Researcher: The target is an EF-hand domain-containing protein from Rhodopseudomonas, with this sequence: MSMRARLAALTVVTILSTAAAAESPSLEHFLEQWDNDGDRAVTLAEIRQGREQRFFAFDTDANGYIDPQEYDRFDKVREAGIARFAPEDQDKIRQVAKGLTRAWNDTDGDGRVSRAEFLDGGETWLKALDKDGDGRVTIKDLS
The starting minibinder has 91 residues: MSKEEIVEKGTELLAKVLKEGSPEAKKEYLEVIEEAEEEDLKEILEKVEEEIDFKDKSKKNFAKTAYLAFVLVVDPEYGDEAEKVLEKALE

Here is the predicted structure of the unmutated complex.
Amino acid sequence: MSMRARLAALTVVTILSTAAAAESPSLEHFLEQWDNDGDRAVTLAEIRQGREQRFFAFDTDANGYIDPQEYDRFDKVREAGIARFAPEDQDKIRQVAKGLTRAWNDTDGDGRVSRAEFLDGGETWLKALDKDGDGRVTIKDLS
Amino acid sequence: MSKEEIVEKGTELLAKVLKEGSPEAKKEYLEVIEEAEEEDLKEILEKVEEEIDFKDKSKKNFAKTAYLAFVLVVDPEYGDEAEKVLEKALE
């Protein structure tokens, strides 16, 4: 039996444990990914830091771009994280994660995403999520 | 390099990448694994999981994300091994 089958079973258990404590799975998933200091609000600084880290991780051949193959891997990791949630929650989580998509970040349309494009996408993403315009993304913004 | 040396050095370097975000360690890792076999790469990934504290809140999201990125280099179809390891470590 492959690890994939065992991970799918463990993922369901982990999601249920986490979700049992939360009223908003999309918020809890977002906070899990982006809230580094645990204050349940995500700032632009946290978004930039997390995007810098993800760019470093997914630029696996270190050429200064997330090329199409590397972005495919980023898409797979992102979708696997979403798949751990109940189907009725996945659409909202995917909507919140729209700012991580290739379409959002490849602003010059050359098929790959530079570091500058990826980091700039974080600012536009925060603005799209921050409904009350206070510079932070909280439960009010994601509920 | 022998398989044992590849696994030992690869584990050290990849752990440094995940702990520190070191571009230098990443470059060295890529050089060490140039001739590694898939089974050596899987062993590196398993050993690195033992060295990384995925429960450390300050580094949890980066280490998890970067680890999965490197798993997908080895297993492009899906990172089942990495997800199992990470979910186990988070329990």
Where does the binder sit?

Modeller: Mostly around the target's F56, A57 and F58, the loop after them (D59 to A62), and the helix carrying R73, K76, V77, A80 and R84. The binder's V17, P23, K26 and F62 all touch the target's F56. Its helix 4 supplies most of the rest, including A69 on A57 and F58, and L72 on R73. Every verdict on binding here is read from a calculation on a modelled interface, and the structures are predicted too; nothing is measured. Each step starts from the reference, the best design so far, and replaces it only if predicted binding improves.

Researcher: The first step combines E77I in a loop with E81P and A82R in helix 5. What happens?

Modeller: The set is predicted to be deleterious. E77 only grazes the target's K76, and E81 and A82 have no lasting contact. With all three changed, the model no longer places the binder reliably. One possible reason is charge: the set removes two acids and adds a base near a target surface that carries K76 and R84. The step can't say which mutation matters most.

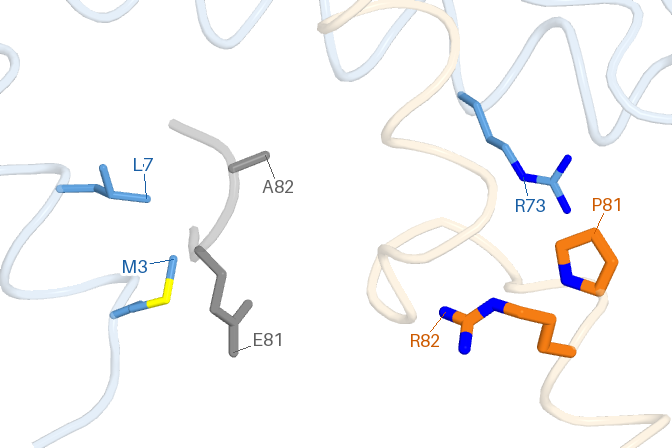
Binder mutations E81P and A82R near the target's M3, L7 and R73, with old side chains gray, new ones orange and target residues blue. In every panel, a dashed line is a polar contact in that particular model; the discussion ignores those that don't recur across predictions.

Researcher: Next, F62Y in helix 4. How does it fare?

Modeller: Predicted binding is much weaker. F62 lies against the target's Q53 and F56, and the tyrosine version has no dependable modelled pose. Tyrosine keeps the aromatic ring but adds a polar hydroxyl, which probably suits this contact less well.

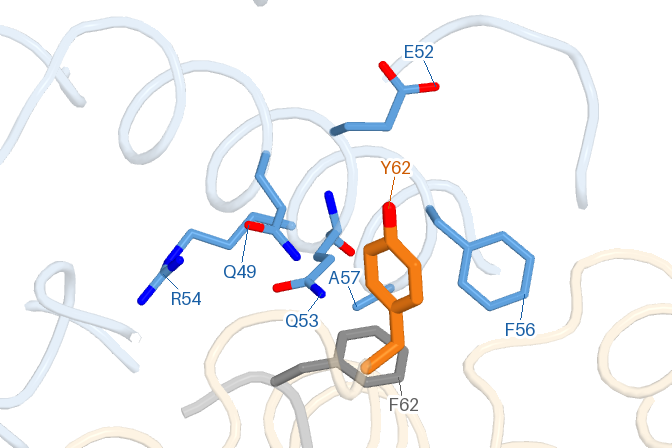
Binder mutation F62Y near the target's Q53 and F56, laid onto the earlier design's pose.

Researcher: And L72K, further along helix 4?

Modeller: It is predicted to be severely damaging. L72 rests on the target's R73, and with lysine there the predicted complex loses its definition. Like charges are the likely problem, since K72 would sit close to R73.

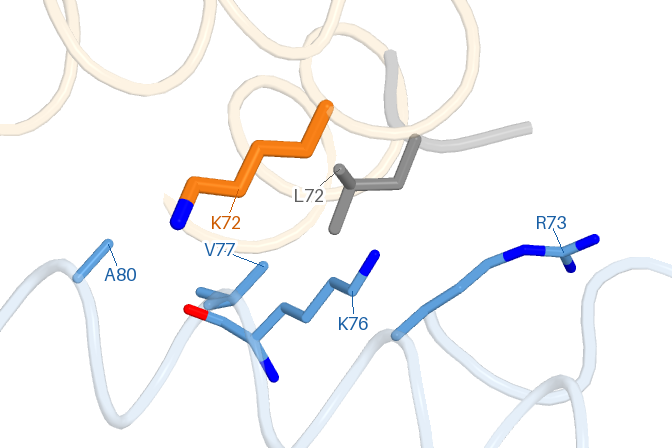
Binder mutation L72K near the target's R73, K76, V77 and A80, laid onto the earlier design's pose.

Researcher: What about K26R in helix 2, together with K60Q and A69D in helix 4?

Modeller: The trio is strongly disfavored by the calculation. K26's side chain hydrogen-bonds to the target's backbone at F56 and D59 and lies against F56 and A62. A69 touches A57 and F58, while K60 has no stable contact. None of the replacements gets a trustworthy position. A69D may hurt by putting a charge against nonpolar A57 and F58, but K26R changes too, so the blame stays shared.

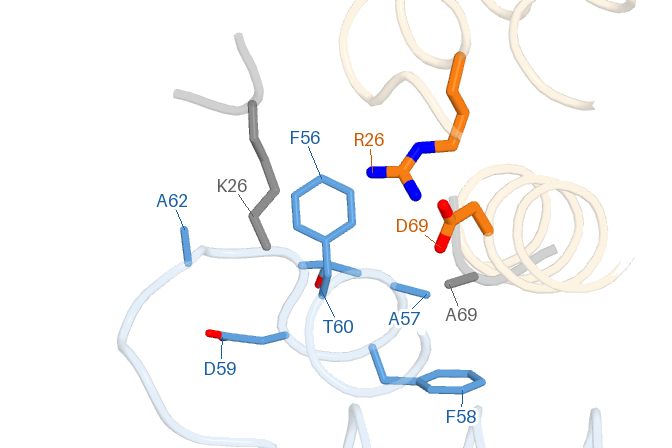
Binder mutations K26R and A69D near the target's F56, A57, F58, D59, T60 and A62.

Researcher: Position 26 again: K26F, with N61E in helix 4 and E77R in the loop?

Modeller: This combination is predicted to diminish binding greatly, and the modelled interface is again unreliable. Phenylalanine cannot replace the hydrogen bonds that K26's side chain makes to the backbone of the target's F56 and D59, which may be part of the cause. N61 and E77 make only light contact, with E32 and Q33 and with K76 respectively. Their shares can't be separated from that of K26F.

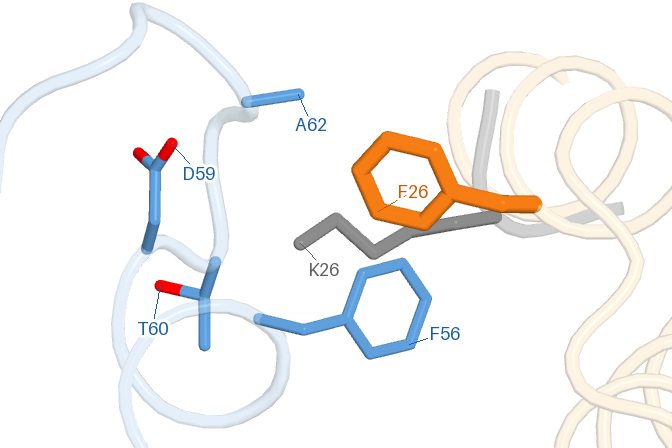
Binder mutation K26F near the target's F56, D59, T60 and A62, laid onto the earlier design's pose.

Researcher: Now a single mutation in helix 2, L30V. Better or worse?

Modeller: It is predicted to boost binding by a large margin, so V30 enters the reference. L30 touches the target's D61, whereas V30 has no steady contact of its own. The gains are elsewhere: the binder shifts, K57's side chain hydrogen-bonds to the backbone of D35, and S58 hydrogen-bonds to Q49 and Q53. Perhaps the smaller valine leaves room for that shift.

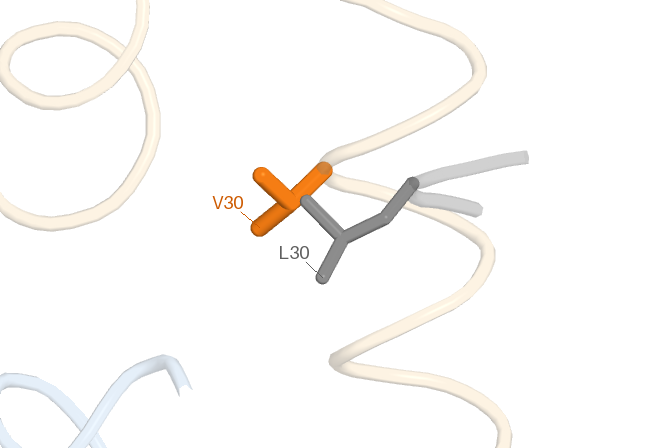
Binder mutation L30V, with the old binder laid onto the new pose and no target residue close enough to be drawn.

Researcher: From there, K57R and L72Q in helix 4, plus E87K in helix 5?

Modeller: Together they are predicted to be neutral, and the reference stays as it was. In it, K57 bonds to the backbone of the target's L31 and D35 and lies against E32 and N36. R57 keeps the D35 backbone bond and adds a salt bridge to D35, but loses L31. Q72 still touches R73, trading K76 for V77, while K87 puts a like charge near R84. Gains and losses may simply offset each other.

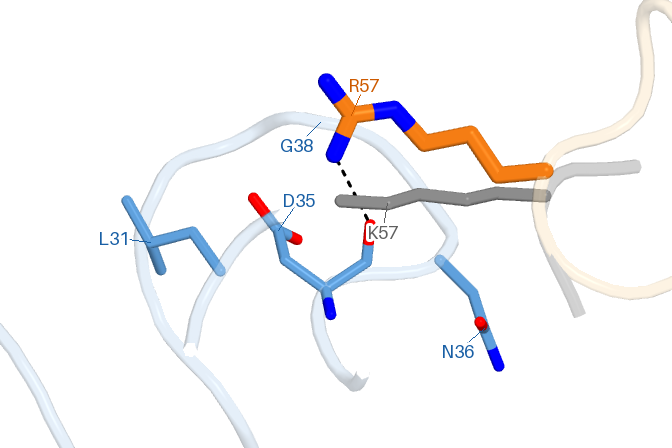
Binder mutation K57R near the target's L31, D35, N36 and G38, with the old binder laid onto the new pose.

Researcher: Then K57E and L72Y in helix 4, with E77K in the loop?

Modeller: This set is predicted to be highly deleterious, with no settled pose for any of the three. K57 works beside the target's E32 and D35, so the acid in K57E probably meets repulsion where a base is welcome. L72 lies on R73 and K76, and E77 grazes K76. Those two positions change as well, so the fault can't be pinned on K57E.

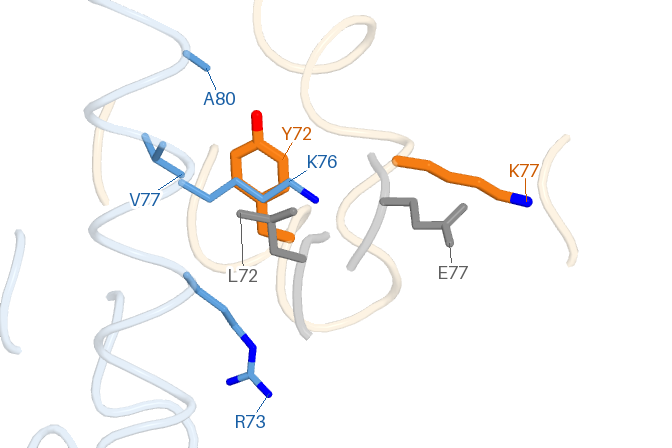
Binder mutations L72Y and E77K near the target's R73, K76, V77 and A80, laid onto the earlier design's pose.

Researcher: What does S58P do, alone in helix 4?

Modeller: It is tolerated: predicted binding barely moves, and S58 remains in the reference. S58 touches the target's N36 and hydrogen-bonds to Q49 and Q53. P58 keeps the N36 contact and a hydrogen bond from its own backbone to Q53. That retained contact may be why losing the polar serine side chain costs so little.

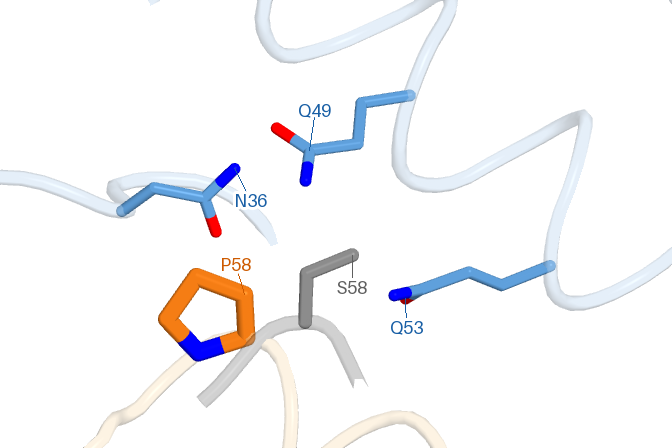
Binder mutation S58P near the target's N36, Q49 and Q53.

Researcher: And K26T in helix 2, S58Q in helix 4 and E87W in helix 5, made together?

Modeller: Predicted binding is far weaker. K26 still bonds to the backbone of the target's F56 and D59, now touching F56 and T60. Threonine is much shorter and uncharged, so it may not reach those partners. S58 also gives up its place by N36, Q49 and Q53, and E87 its light contact with R84. With no reliable pose, the three effects stay tangled.

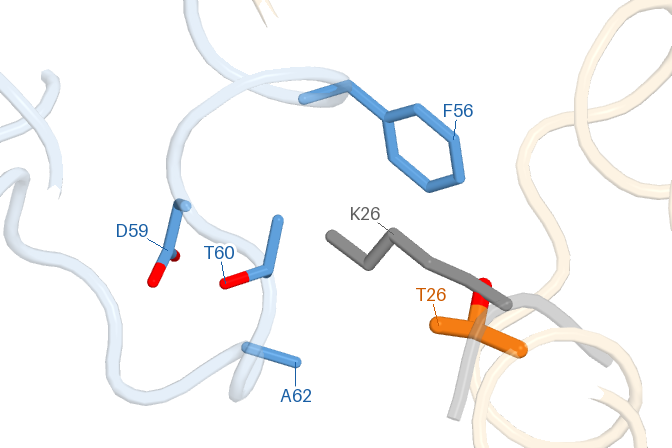
Binder mutation K26T near the target's F56, D59, T60 and A62, laid onto the earlier design's pose.

Researcher: Can K26N on its own tell us more?

Modeller: Yes: alone, it is predicted to be severely damaging. This isolates position 26, where the lysine holds the target's F56 and D59 by their backbone. Asparagine is polar but shorter and uncharged, so polarity by itself seems not to be enough.

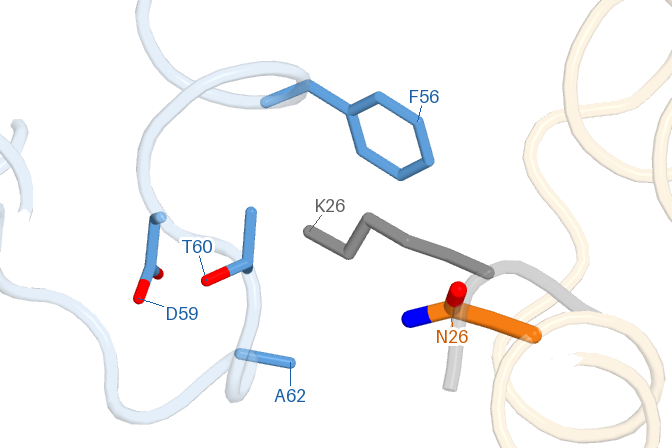
Binder mutation K26N near the target's F56, D59, T60 and A62, laid onto the earlier design's pose.

Researcher: How about G21Y, in the loop before helix 2?

Modeller: The calculation disfavors it heavily. G21 only brushes the target's F56, and the tyrosine version can't be placed with any assurance. Sheer size is the likeliest reason, as a bulky ring replaces a residue with no side chain.

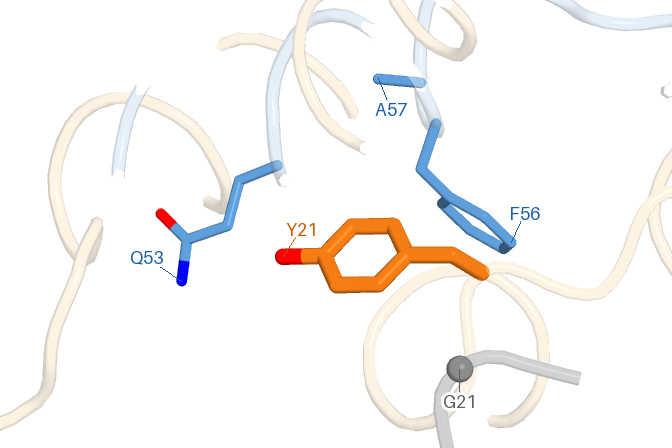
Binder mutation G21Y near the target's Q53, F56 and A57, laid onto the earlier design's pose.

Researcher: V17L in helix 1 looks conservative. Is it?

Modeller: Not by this prediction, which has it strongly deleterious. V17 lies against the target's F56, and L17 does too, so the listed contacts don't explain the drop.

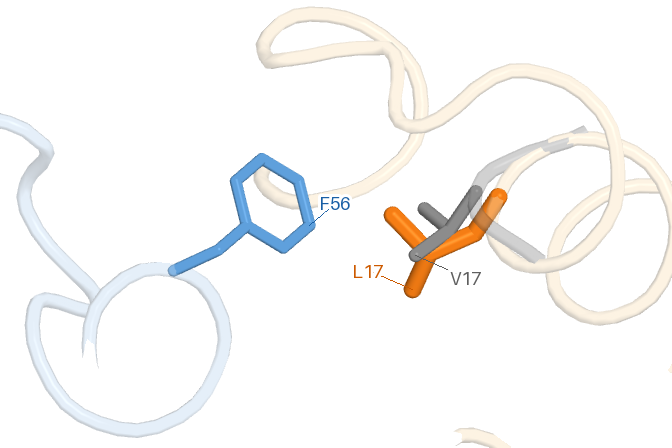
Binder mutation V17L near the target's F56.

Researcher: Next come P23W and K26N in helix 2, with S58L in helix 4?

Modeller: The group is predicted to weaken binding drastically. K26N is enough to account for that, having failed alone against this same reference. P23 merely skims the target's F56 and A62, and S58 has its contacts with N36, Q49 and Q53. The step leaves the separate effects of P23W and S58L unknown.

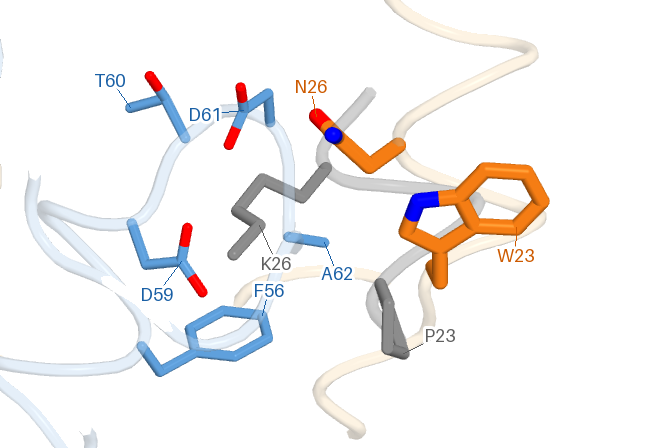
Binder mutations P23W and K26N near the target's F56, D59, T60, D61 and A62, laid onto the earlier design's pose.

Researcher: And V73Q in helix 4?

Modeller: It is predicted to be damaging, though less drastically than K26N. V73 touches the target's T60 and R73. Q73 keeps T60 and gains hydrogen bonds to both, while the binder shifts. On contacts alone that looks like a fair trade, so they don't explain the loss.

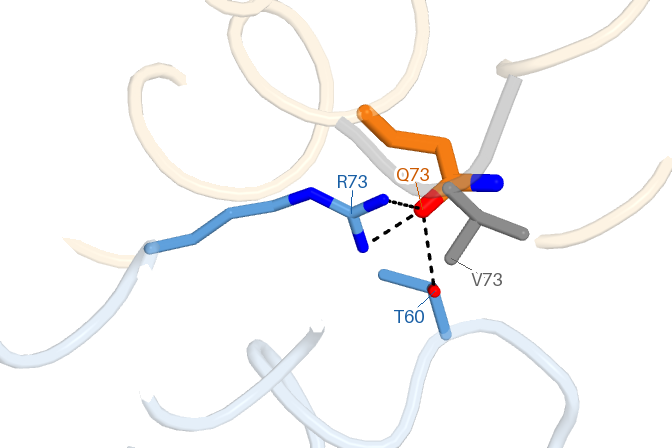
Binder mutation V73Q near the target's T60 and R73.

Researcher: What if S22D in the loop joins S58P and L72A in helix 4?

Modeller: The trio is predicted to be advantageous, and all three mutations join the reference. D22 brushes the target's F56 just as S22 does. P58 keeps N36 and its backbone bond to Q53, and A72 still touches R73 but not K76. Elsewhere, V30 now meets T60, and Y78 reaches K76 and V77. The smaller A72 may ease that rearrangement. S58P alone is neutral, so the gain isn't simply its doing, but S22D and L72A are never tested apart.

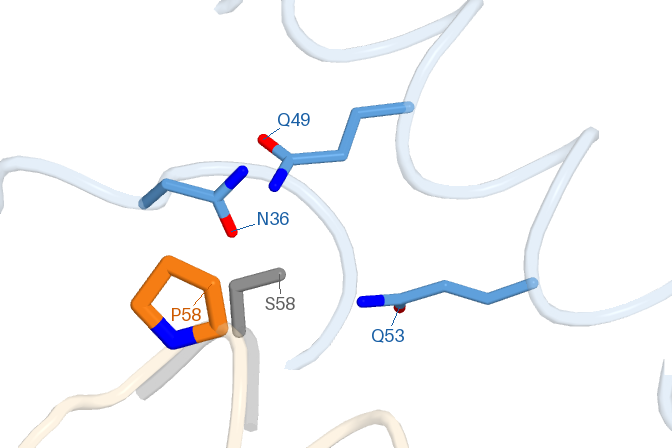
Binder mutation S58P, made here alongside S22D and L72A, near the target's N36, Q49 and Q53.

Researcher: With proline now in the reference, what does P58D do?

Modeller: It is predicted to be sharply deleterious, and the modelled complex loses its clear arrangement. P58 sits by the target's N36 and Q53, with E32 and D35 close to neighboring K57. An added negative charge is probably unwelcome there.

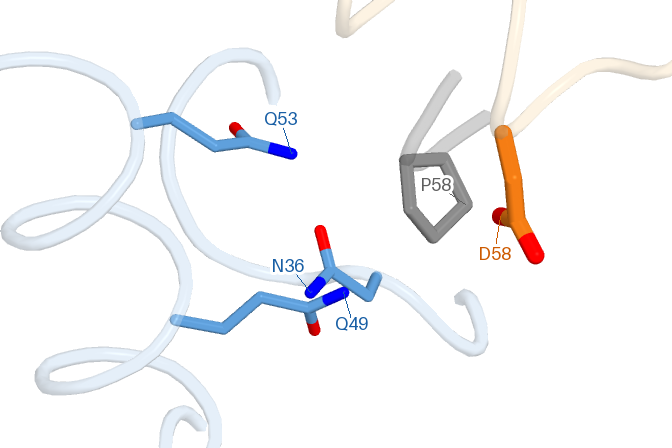
Binder mutation P58D near the target's N36, Q49 and Q53, laid onto the earlier design's pose.

Researcher: Which design finishes best?

Modeller: The one from the S22D, S58P and L72A step, which also carries L30V. Its predicted binding is far stronger than the starting design's: MSKEEIVEKGTELLAKVLKEGDPEAKKEYVEVIEEAEEEDLKEILEKVEEEIDFKDKPKKNFAKTAYLAFVAVVDPEYGDEAEKVLEKALE

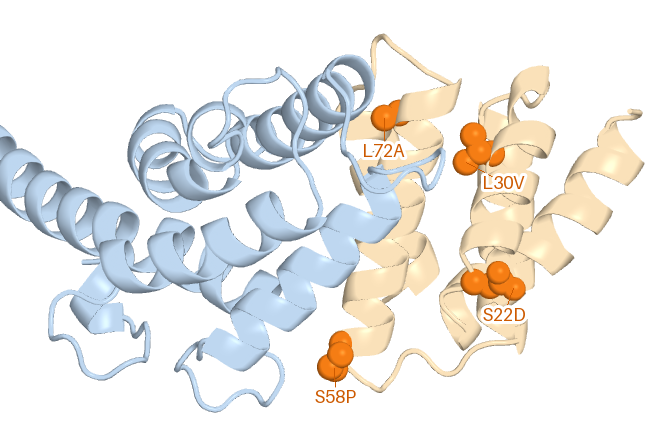
The whole final complex, with the target pale blue, the binder pale orange, and the side chains that differ from the start shown as orange spheres.

Researcher: So what does this target want from a binder?

Modeller: Around the target's F56, the predictions favor lysine at 26, where every replacement tried accompanies a large loss and K26N fails alone. They also favor valine at 17, phenylalanine at 62 and glycine at 21, each judged by a single mutation. At 30, valine beats leucine.

Near the target's E32 and D35, a base suits position 57: arginine is tolerated in company, while glutamate appears only in a failing group. Position 58 accepts serine or proline but not aspartate; glutamine and leucine there remain unresolved.

Along the target's R73, K76 and R84, position 72 should avoid lysine. Leucine, glutamine and alanine all appear in workable designs, and alanine belongs to the best one. Valine is preferred to glutamine at 73. In the final model, E83 and E87 form salt bridges with R84, so acids look sensible there, although E87K is tolerated within a neutral group. A small, uncharged residue at 69 fits A57 and F58, but A69D is only tested alongside other mutations, so that advice is tentative.